# Tuning a nanobody against a phage transglycosylase domain

The target was transglycosylase SLT domain 1, from an uncultured Caudovirales phage: MPAHTEAATRGDCPQHHAILKRYGLPPKIFGPIAYRESRCSFTSISAIRKSTGRPDVGLLQIQGSWKTVTHRVCRLKPNENHIVALTRPDCQLRVAAYLYADGKGLGHWRATSGTHG

The starting binder was a nanobody of 118 residues: QVQLVQSGGGLVQAGGSLRLSCAASVRLSRFFNMGWYRQAPGKQRELVADILFNGYTEYADSGKGRFTISRDNAKNTVYLQMNRLKPEDTAVYYCHALLLSRDLPEAWGQGTQVTVSS

A model of the two together, with the target as the first chain:
Amino acid sequence: MPAHTEAATRGDCPQHHAILKRYGLPPKIFGPIAYRESRCSFTSISAIRKSTGRPDVGLLQIQGSWKTVTHRVCRLKPNENHIVALTRPDCQLRVAAYLYADGKGLGHWRATSGTHG
Amino acid sequence: QVQLVQSGGGLVQAGGSLRLSCAASVRLSRFFNMGWYRQAPGKQRELVADILFNGYTEYADSGKGRFTISRDNAKNTVYLQMNRLKPEDTAVYYCHALLLSRDLPEAWGQGTQVTVSS
């Protein structure tokens, strides 16, 4: 993807600012998080976490353990694989919007948001 | 408990229009999203459209360009405007919402029949 090489030199994924804003995720906050979590890639999938048996997925590295939330928020059919769905921008950002709005704010991204404590 | 009360629907000729309404018993700001599903006889329930808490809308391909979802926060109501209706749009239409709280509790409307004659 040639257009993505230029974004890799900035620490805030400017190519994704418009779509982040569309889903209610402030780009000034979530752009840097996206860079640190996935180097701006919606298709990034981490190693399997021992504690959950699931990877972290996508631009914002949503934990794969959010199966029920992902199914409901992304309107998945019962037989759809939520890990695959989380690589889609629409599903990734709908789940992130929920997690951001659920009263914990940036707590779901403690390590990459500067709220690590 | 949250209730979703639907109105609208009925029988219409192909090419016609209908507007479905869904009134919530609580403020719309309580929801992560609201939207519409439909189910034709013998088929699985399928998404038609939804609107997120921040007003962003998404549409299934089957109604894109013909259907418009909107909301009126003062009336706690979501609307589905359906234009250029086809016989294939015949189904029971259900209003749906997810509460913006732990585990995303669901609410469903009672359903309304839309029948499009050729």
């Amino acid at each position: 993807m040639p257009a993505h090489t230029e974004a890799a030199t900035r620490g805030d994924c400017p190519q994704h600012h418009a779509i982040l804003k569309r889903y209610g995720l402030p780009p000034k906050i979530f752009g840097p998080i996206a860079y640190r979590e996935s180097r701006c890639s919606f298709t990034s999938i981490s190693a399997i976490r021992k504690s959950t048996g699931r990877p972290d997925v996508g631009l914002l590295q949503i934990q794969g353990s959010w199966k029920t939330v992902t199914h409901r928020v992304c309107r998945l059919k019962p037989n759809e694989n939520h890990i695959v769905a989380l690589t889609r921008p629409d599903c990734q950002l709908r789940v992130a919007a929920y997690l951001y709005a659920d009263g914990k704010g940036l707590g779901h991204w403690r390590a990459t948001s500067g709220t690590h404590g | 408990q949250v209730q979703l009360v639907q109105s609208g629907g009925g029988l219409v000729q192909a090419g016609g229009s209908l507007r479905l309404s869904c009134a919530a018993s609580v403020r719309l700001s309580r929801f992560f999203n609201m939207g519409w599903y439909r189910q034709a006889p013998g088929k699985q329930r399928e998404l038609v459209a939804d609107i997120l808490f921040n007003g962003y809308t998404e549409y299934a391909d089957s109604g894109k360009g013909r259907f418009t979802i909107s909301r009126d926060n003062a009336k706690n109501t979501v609307y589905l405007q359906m234009n250029r209706l086809k016989p294939e749009d015949t189904a029971v239409y259900y209003c749906h919402a997810l509460l913006l709280s732990r585990d995303l509790p669901e609410a469903w409307g009672q359903g309304t029949q839309v029948t499009v004659s050729s």

The site was mostly helical, with the target's Tyr23, Val69, Val73, Ala97 and Tyr98 offering surfaces to pack against, and its Arg22, Arg72, Arg75 and Arg94 supplying positive charge. All structures and binding effects here were computed by a structure prediction model, not measured.

Residues are numbered sequentially along each chain, not by an antibody scheme. Every mutation was in the nanobody, and each mutant was built on and compared with the reference, the best design up to that point.

## Mutant 1

Tyr56 to Phe, Leu104 to Phe and Pro105 to Leu were predicted to impair binding. Phe56 still packed against the target's Arg22 and Tyr23, but CDR3 loosened. Phe104 lost the target's Val73, Leu105 found no steady partner, and binder residues 103 and 104 both lost backbone hydrogen bonds to the target's Arg72.

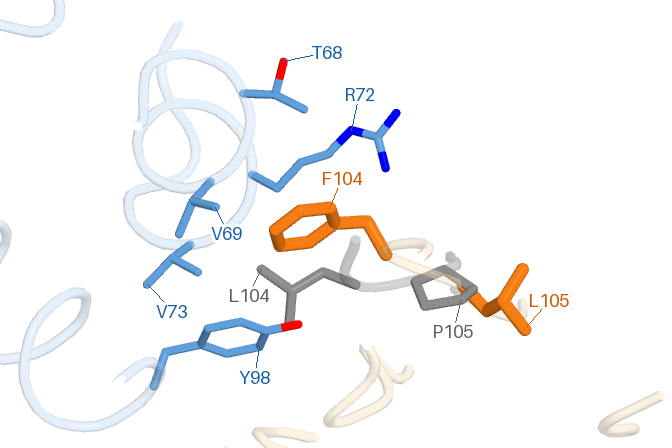
Leu104 to Phe and Pro105 to Leu near the target's Val69, Arg72 and Tyr98, with old side chains gray, new ones orange and target residues blue. Here and below, any dashes link polar atoms that lie close in one sampled model; a bond that most other predictions lack is treated as absent in the text.

## Mutant 2

With Leu52 to Phe and Tyr56 to Val, predicted affinity fell sharply. Both CDR2 positions stopped packing against the target's Tyr23, and valine, much shorter than tyrosine, only grazed its Arg22. The binder's Glu58 also lost a hydrogen bond to Tyr23, and its Asp50 a salt bridge to the target's Arg94.

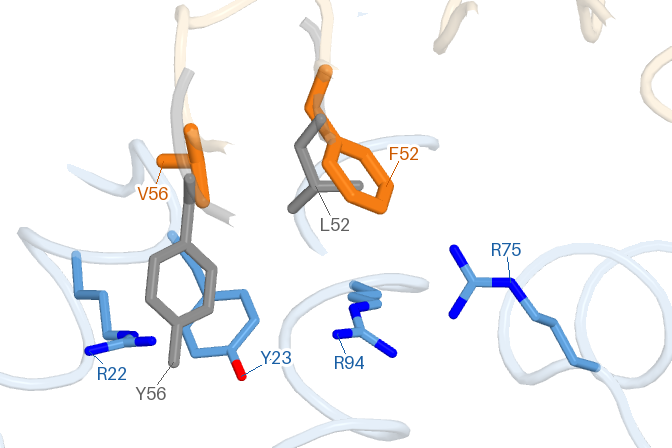
Leu52 to Phe and Tyr56 to Val beside the target's Arg22, Tyr23 and Arg94.

## Mutant 3

Asp50 to Pro and Tyr56 to Gln made predicted binding much weaker, and the model could not place the nanobody confidently. Proline cannot replace aspartate's salt bridges to the target's Arg75 and Arg94, and glutamine lacks the ring that lay against its Arg22 and Tyr23. Either loss could have mattered.

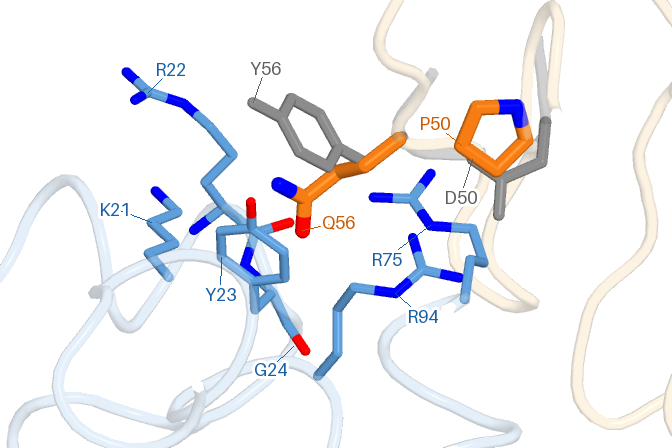
Asp50 to Pro and Tyr56 to Gln, laid onto the reference pose, near the target's Arg22, Tyr23, Arg75 and Arg94.

## Mutant 4

Leu52 to Ile, Ser101 to Tyr and Asp103 to Thr were expected to hurt badly. Ile52 kept leucine's contacts, and Tyr101 kept a backbone hydrogen bond to the target's Tyr98. Thr103 lost its backbone bond to the target's Arg72, perhaps because the negative charge had helped hold the loop there, though that hardly explains so large a drop.

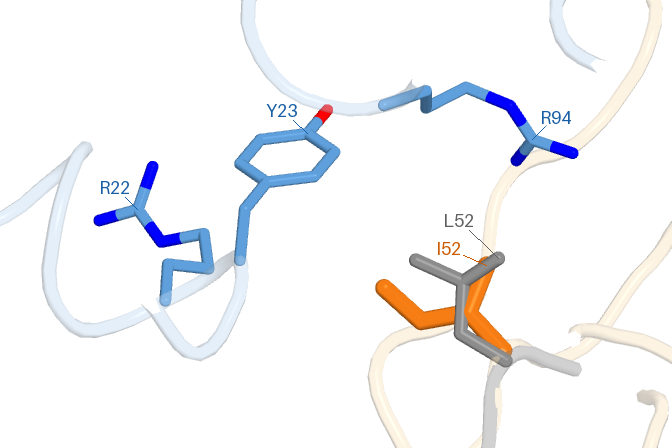
Leu52 to Ile beside the target's Arg22, Tyr23 and Arg94.

## Mutant 5

For Phe32 to Tyr, Glu58 to Tyr and Leu104 to Phe, the predicted effect was strongly negative. No reliable pose emerged. The binder's Glu58 had formed salt bridges with the target's Arg75 and Arg94, which neutral tyrosine cannot do, while the other mutations enlarged two side chains resting on the target's Val73 and Tyr98.

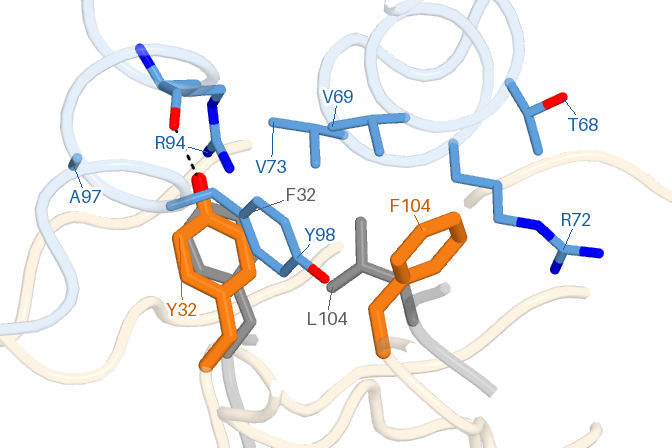
Phe32 to Tyr and Leu104 to Phe near the target's Val69, Val73, Arg94 and Tyr98.

## Mutant 6

Predicted affinity dropped steeply with Phe32 to Ile, Leu52 to Phe and Asp103 to Thr, leaving the pose uncertain. In CDR1, Phe32 had spanned the target's Val73, Arg94, Ala97 and Tyr98, a patch probably too broad for isoleucine. The other two mutations had already appeared in poorly scoring mutants, so the blame could be shared.

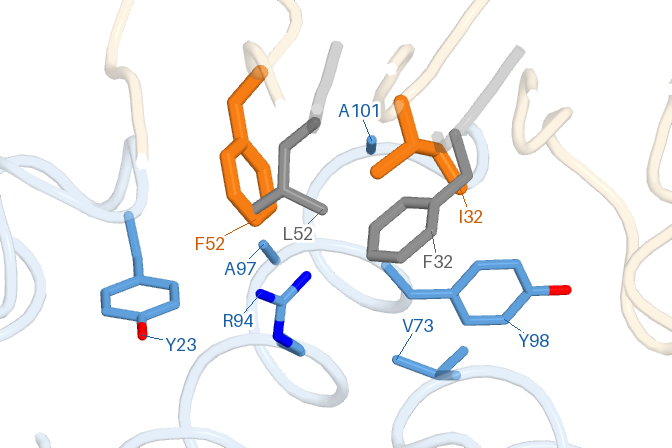
Phe32 to Ile and Leu52 to Phe near the target's Tyr23, Val73, Arg94 and Tyr98.

## Mutant 7

Phe53 to Trp, Leu98 to Glu and Leu104 to Asp were predicted to impair binding severely. The model settled on no convincing complex. Acids might seem to suit the target's nearby Arg72, but Leu104 had covered its Val69, Val73 and Tyr98, where burying a charge is likely costly. Tryptophan also added bulk where Phe53 had met the target's Ala97.

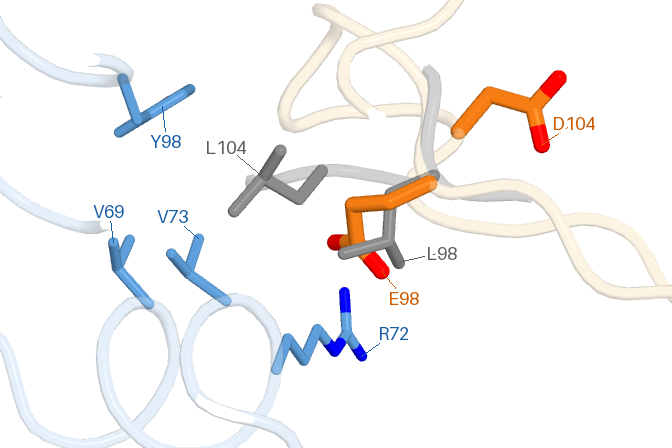
Leu98 to Glu and Leu104 to Asp, laid onto the reference pose, by the target's Val69, Arg72, Val73 and Tyr98.

## Mutant 8

Combining Glu58 to Asp, Leu98 to Tyr and Leu104 to Phe gave far weaker predicted binding and no dependable pose. Aspartate kept the charge but may have been too short to reach the target's Arg75 and Arg94. The two new rings may also have crowded its Arg72, which both leucines had contacted.

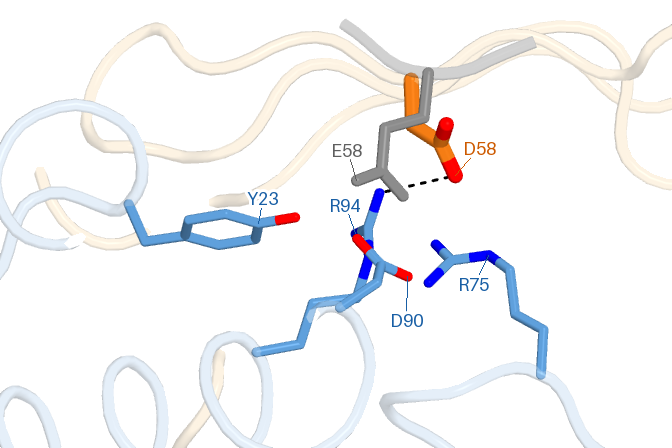
Glu58 to Asp near the target's Tyr23, Arg75, Asp90 and Arg94.

## Mutant 9

Leu52 to Ile, Phe53 to Ser and Arg102 to Thr had a large negative predicted effect, again without a trustworthy pose. Serine removed the hydrophobic ring that had touched the target's Ala97. The binder's Arg102 had only brushed the target's Tyr98, so the old contacts offer little further explanation.

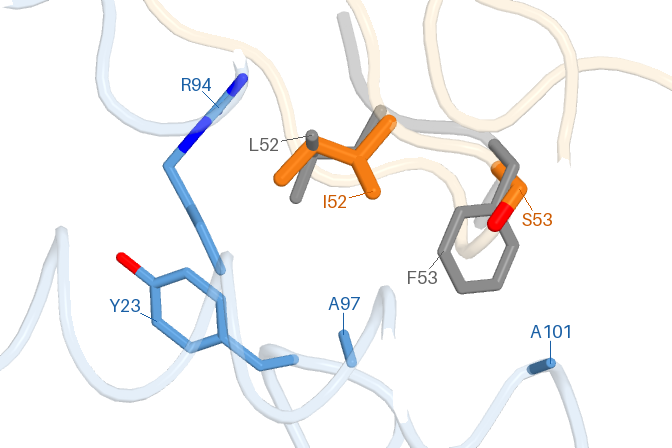
Leu52 to Ile and Phe53 to Ser near the target's Tyr23, Arg94, Ala97 and Ala101.

## Mutant 10

Leu52 to Ile and Asn54 to Ser were predicted to improve binding. Ser54 kept the hydrogen bond to the backbone of the target's Arg22 and added packing against its Tyr23. Ile52 held Tyr23 but released the target's Arg94, and the binder's Phe53 reached the target's Ala101. The smaller serine may have let CDR2 sit closer, though neither mutation was tested alone. This mutant became the reference.

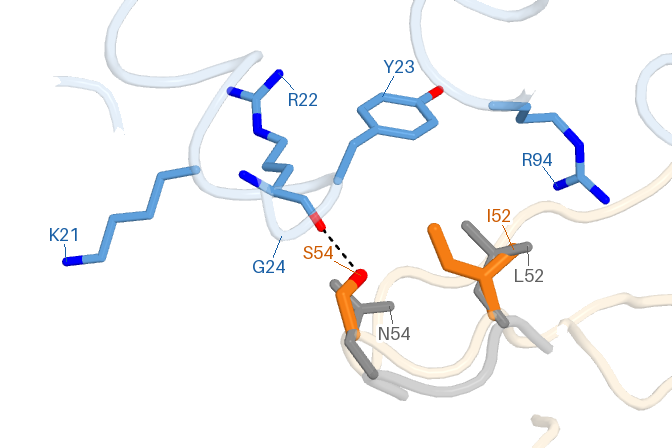
Leu52 to Ile and Asn54 to Ser beside the target's Arg22, Tyr23 and Arg94.

## Mutant 11

Predicted affinity fell with Glu58 to Arg and Leu104 to Tyr. Arg58 paired with the target's Asp90, but gave up both earlier salt bridges and put a positive charge beside its Arg94. Tyr104 lost all steady contact with the target. New contacts from the binder's framework Tyr37 to the target's Arg75 apparently did not compensate.

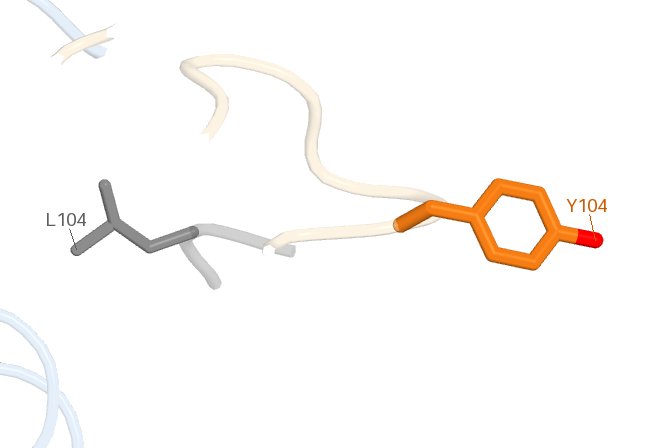
Leu104 to Tyr, with the old binder laid onto the new pose and no target residue close enough to draw.

## Mutant 12

With Asn33 to Ser, Phe53 to Leu and Leu104 to Pro, predicted affinity rose. Pro104 kept the packing against the target's Val69, Arg72 and Tyr98 and the backbone bond to Arg72, while the binder's Leu98 took over the target's Val73. Ser33 stayed peripheral, and Leu53 made less contact than phenylalanine had. The contacts do not explain the gain, although proline may have stiffened CDR3 in a useful shape. All three mutations joined the reference.

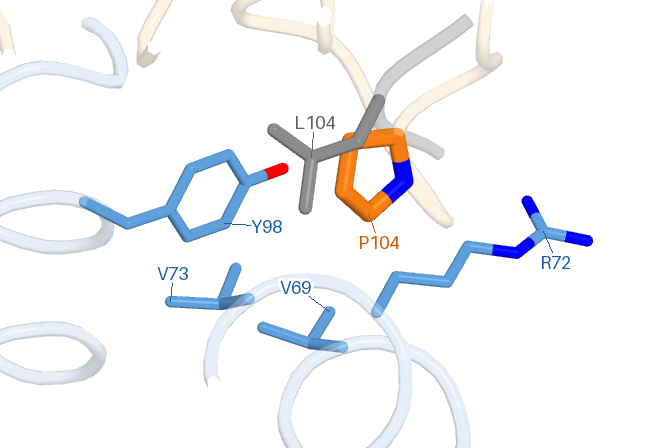
Leu104 to Pro against the target's Val69, Arg72, Val73 and Tyr98.

## Mutant 13

Phe32 to Ile, Ser54 to His and Pro105 to Gln were expected to hurt greatly, and the binder's placement became uncertain. Position 32 again lost its broad ring. Histidine may also have been too bulky for serine's spot beside the target's Arg22 and Tyr23.

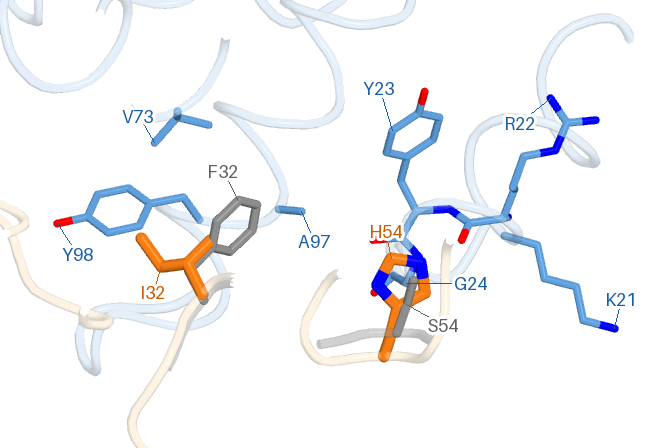
Phe32 to Ile and Ser54 to His, laid onto the reference pose, near the target's Arg22, Tyr23, Val73 and Tyr98.

## Mutant 14

Predicted binding was weaker with Phe32 to Tyr and Ser101 to Ile. Tyr32 kept all of phenylalanine's packing and added a hydrogen bond to the backbone of the target's Arg94, while Ile101 kept the backbone bond to its Tyr98. These contacts leave the decline unexplained, though burying a hydroxyl can cost more than its hydrogen bond repays.

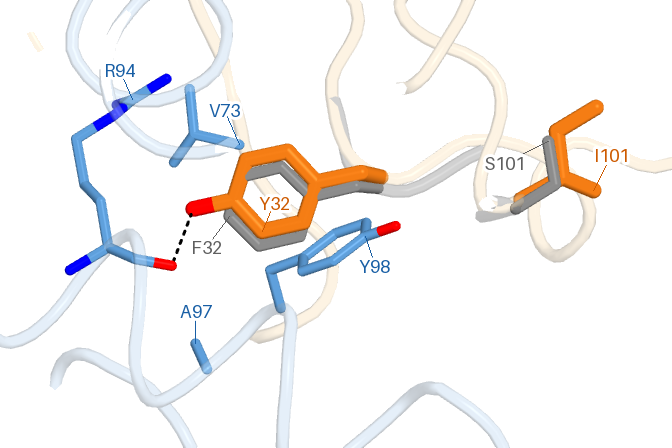
Phe32 to Tyr and Ser101 to Ile by the target's Val73, Arg94, Ala97 and Tyr98.

## Mutant 15

Phe32 to Val, Arg102 to Tyr and Pro105 to Tyr sent predicted affinity far down, with no credible pose. The binder's Arg102 and Pro105 had made only glancing contacts. That makes the small valine at 32 a plausible cause, although losing proline could also have reshaped CDR3.

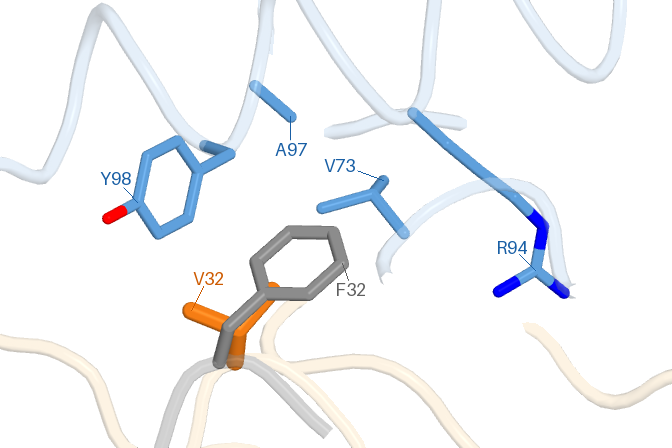
Phe32 to Val near the target's Val73, Arg94, Ala97 and Tyr98.

## Mutant 16

The predicted effect of Ile52 to Leu and Ser101 to Phe was negative. Leu52 still packed against the target's Tyr23, and Phe101 gained packing against its Trp66, Tyr98, Leu99 and Asp102. However, the binder's Asp103 lost the target's Thr68 and Arg72, and Pro104 lost the target's Val69. Accommodating the ring may have pulled CDR3 out of position.

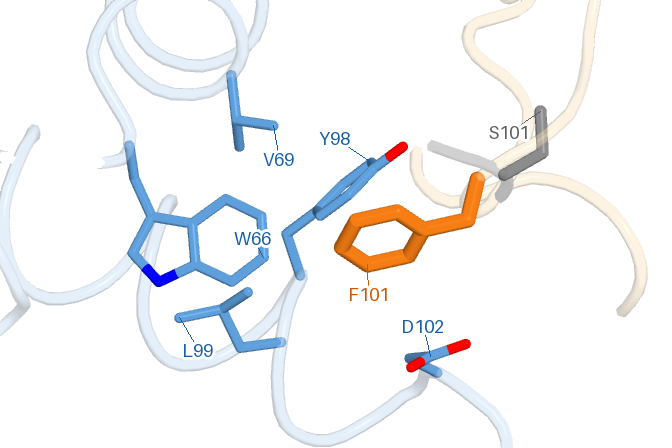
Ser101 to Phe among the target's Trp66, Tyr98, Leu99 and Asp102.

## Mutant 17

Asp50 to Asn and Leu99 to Ile were predicted to impair binding heavily. Asparagine resembles aspartate in shape but is neutral, and both salt bridges to the target's Arg75 and Arg94 vanished, suggesting that the charge mattered. Ile99 remained marginal. The binder's Asp103 also lost its contacts, while its Glu106 gained a salt bridge to the target's Arg72.

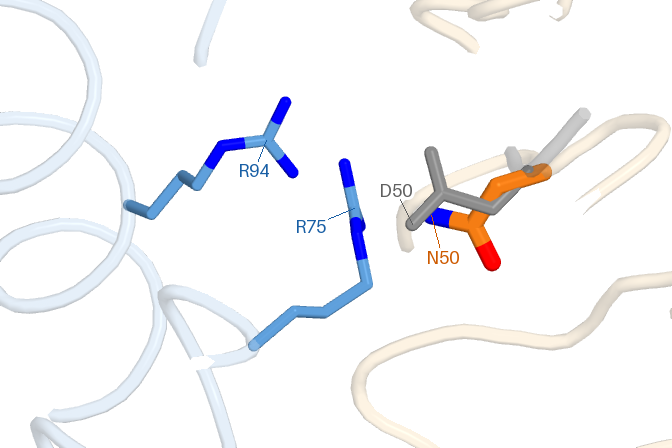
Asp50 to Asn facing the target's Arg75 and Arg94.

## Mutant 18

Phe32 to Tyr, Ser33 to Asn and Ser54 to Asp left predicted binding much weaker and the pose unresolved. Tyr32 and Asn33 had each been compatible with a defined pose before. That casts some suspicion on Asp54, whose charge might sit poorly beside the backbone of the target's Arg22.

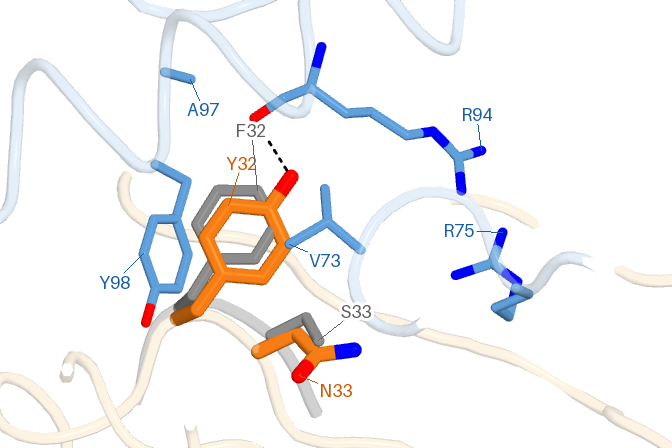
Phe32 to Tyr and Ser33 to Asn near the target's Val73, Arg75, Arg94 and Tyr98.

## Mutant 19

Ser54 to Lys, Leu100 to Val and Pro104 to Ala were expected to hurt. Lys54 lost the hydrogen bond to the target's Arg22, and the shorter Val100 traded the target's Tyr98 for its Asp102. Ala104 lost the target's Val69, and its backbone bond switched from Arg72 to Tyr98.

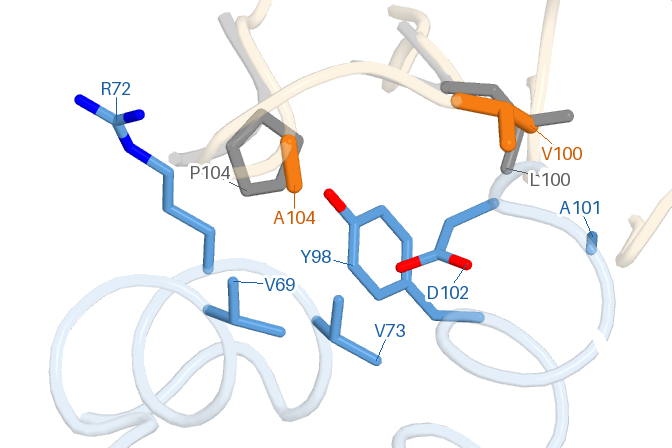
Leu100 to Val and Pro104 to Ala near the target's Val69, Arg72, Tyr98 and Ala101.

## What this target wants

Mutant 12 was the best design overall, with a confidently modelled interface and much stronger predicted binding than the start. It carried Asn33 to Ser, Leu52 to Ile, Phe53 to Leu, Asn54 to Ser and Leu104 to Pro: QVQLVQSGGGLVQAGGSLRLSCAASVRLSRFFSMGWYRQAPGKQRELVADIILSGYTEYADSGKGRFTISRDNAKNTVYLQMNRLKPEDTAVYYCHALLLSRDPPEAWGQGTQVTVSS

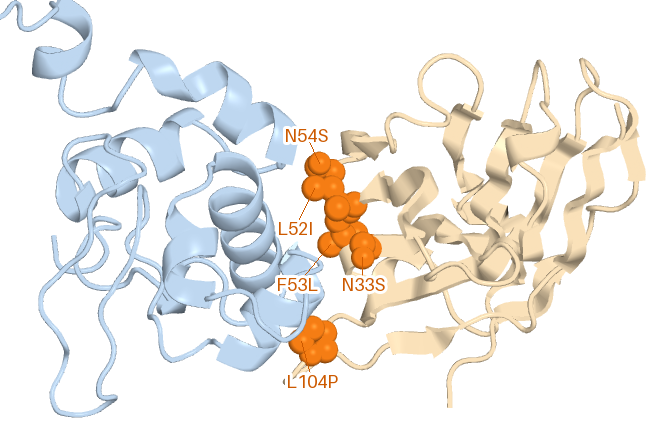
The final complex, with the target pale blue, the binder pale orange and the mutated side chains as orange spheres.

Mutations always came in groups, so preferences at single positions are inferences. The predictions favor phenylalanine at binder position 32, covering the target's Val73, Arg94, Ala97 and Tyr98, and the acids Asp50 and Glu58 facing its Arg75 and Arg94. Around the target's Arg22 and Tyr23, they favor an aliphatic residue at 52, a small hydrogen-bonding one at 54 and an aromatic ring at 56.

In CDR3, they favor leucines at 98 and 100 for hydrophobic packing, a small Ser101 whose backbone bonds to the target's Tyr98, and Asp103 with a compact Pro104, whose backbones hold the target's Arg72. They argue against removing either CDR2 acid, shrinking Phe32, adding bulk at 101, or putting an aromatic ring or a charge at 104.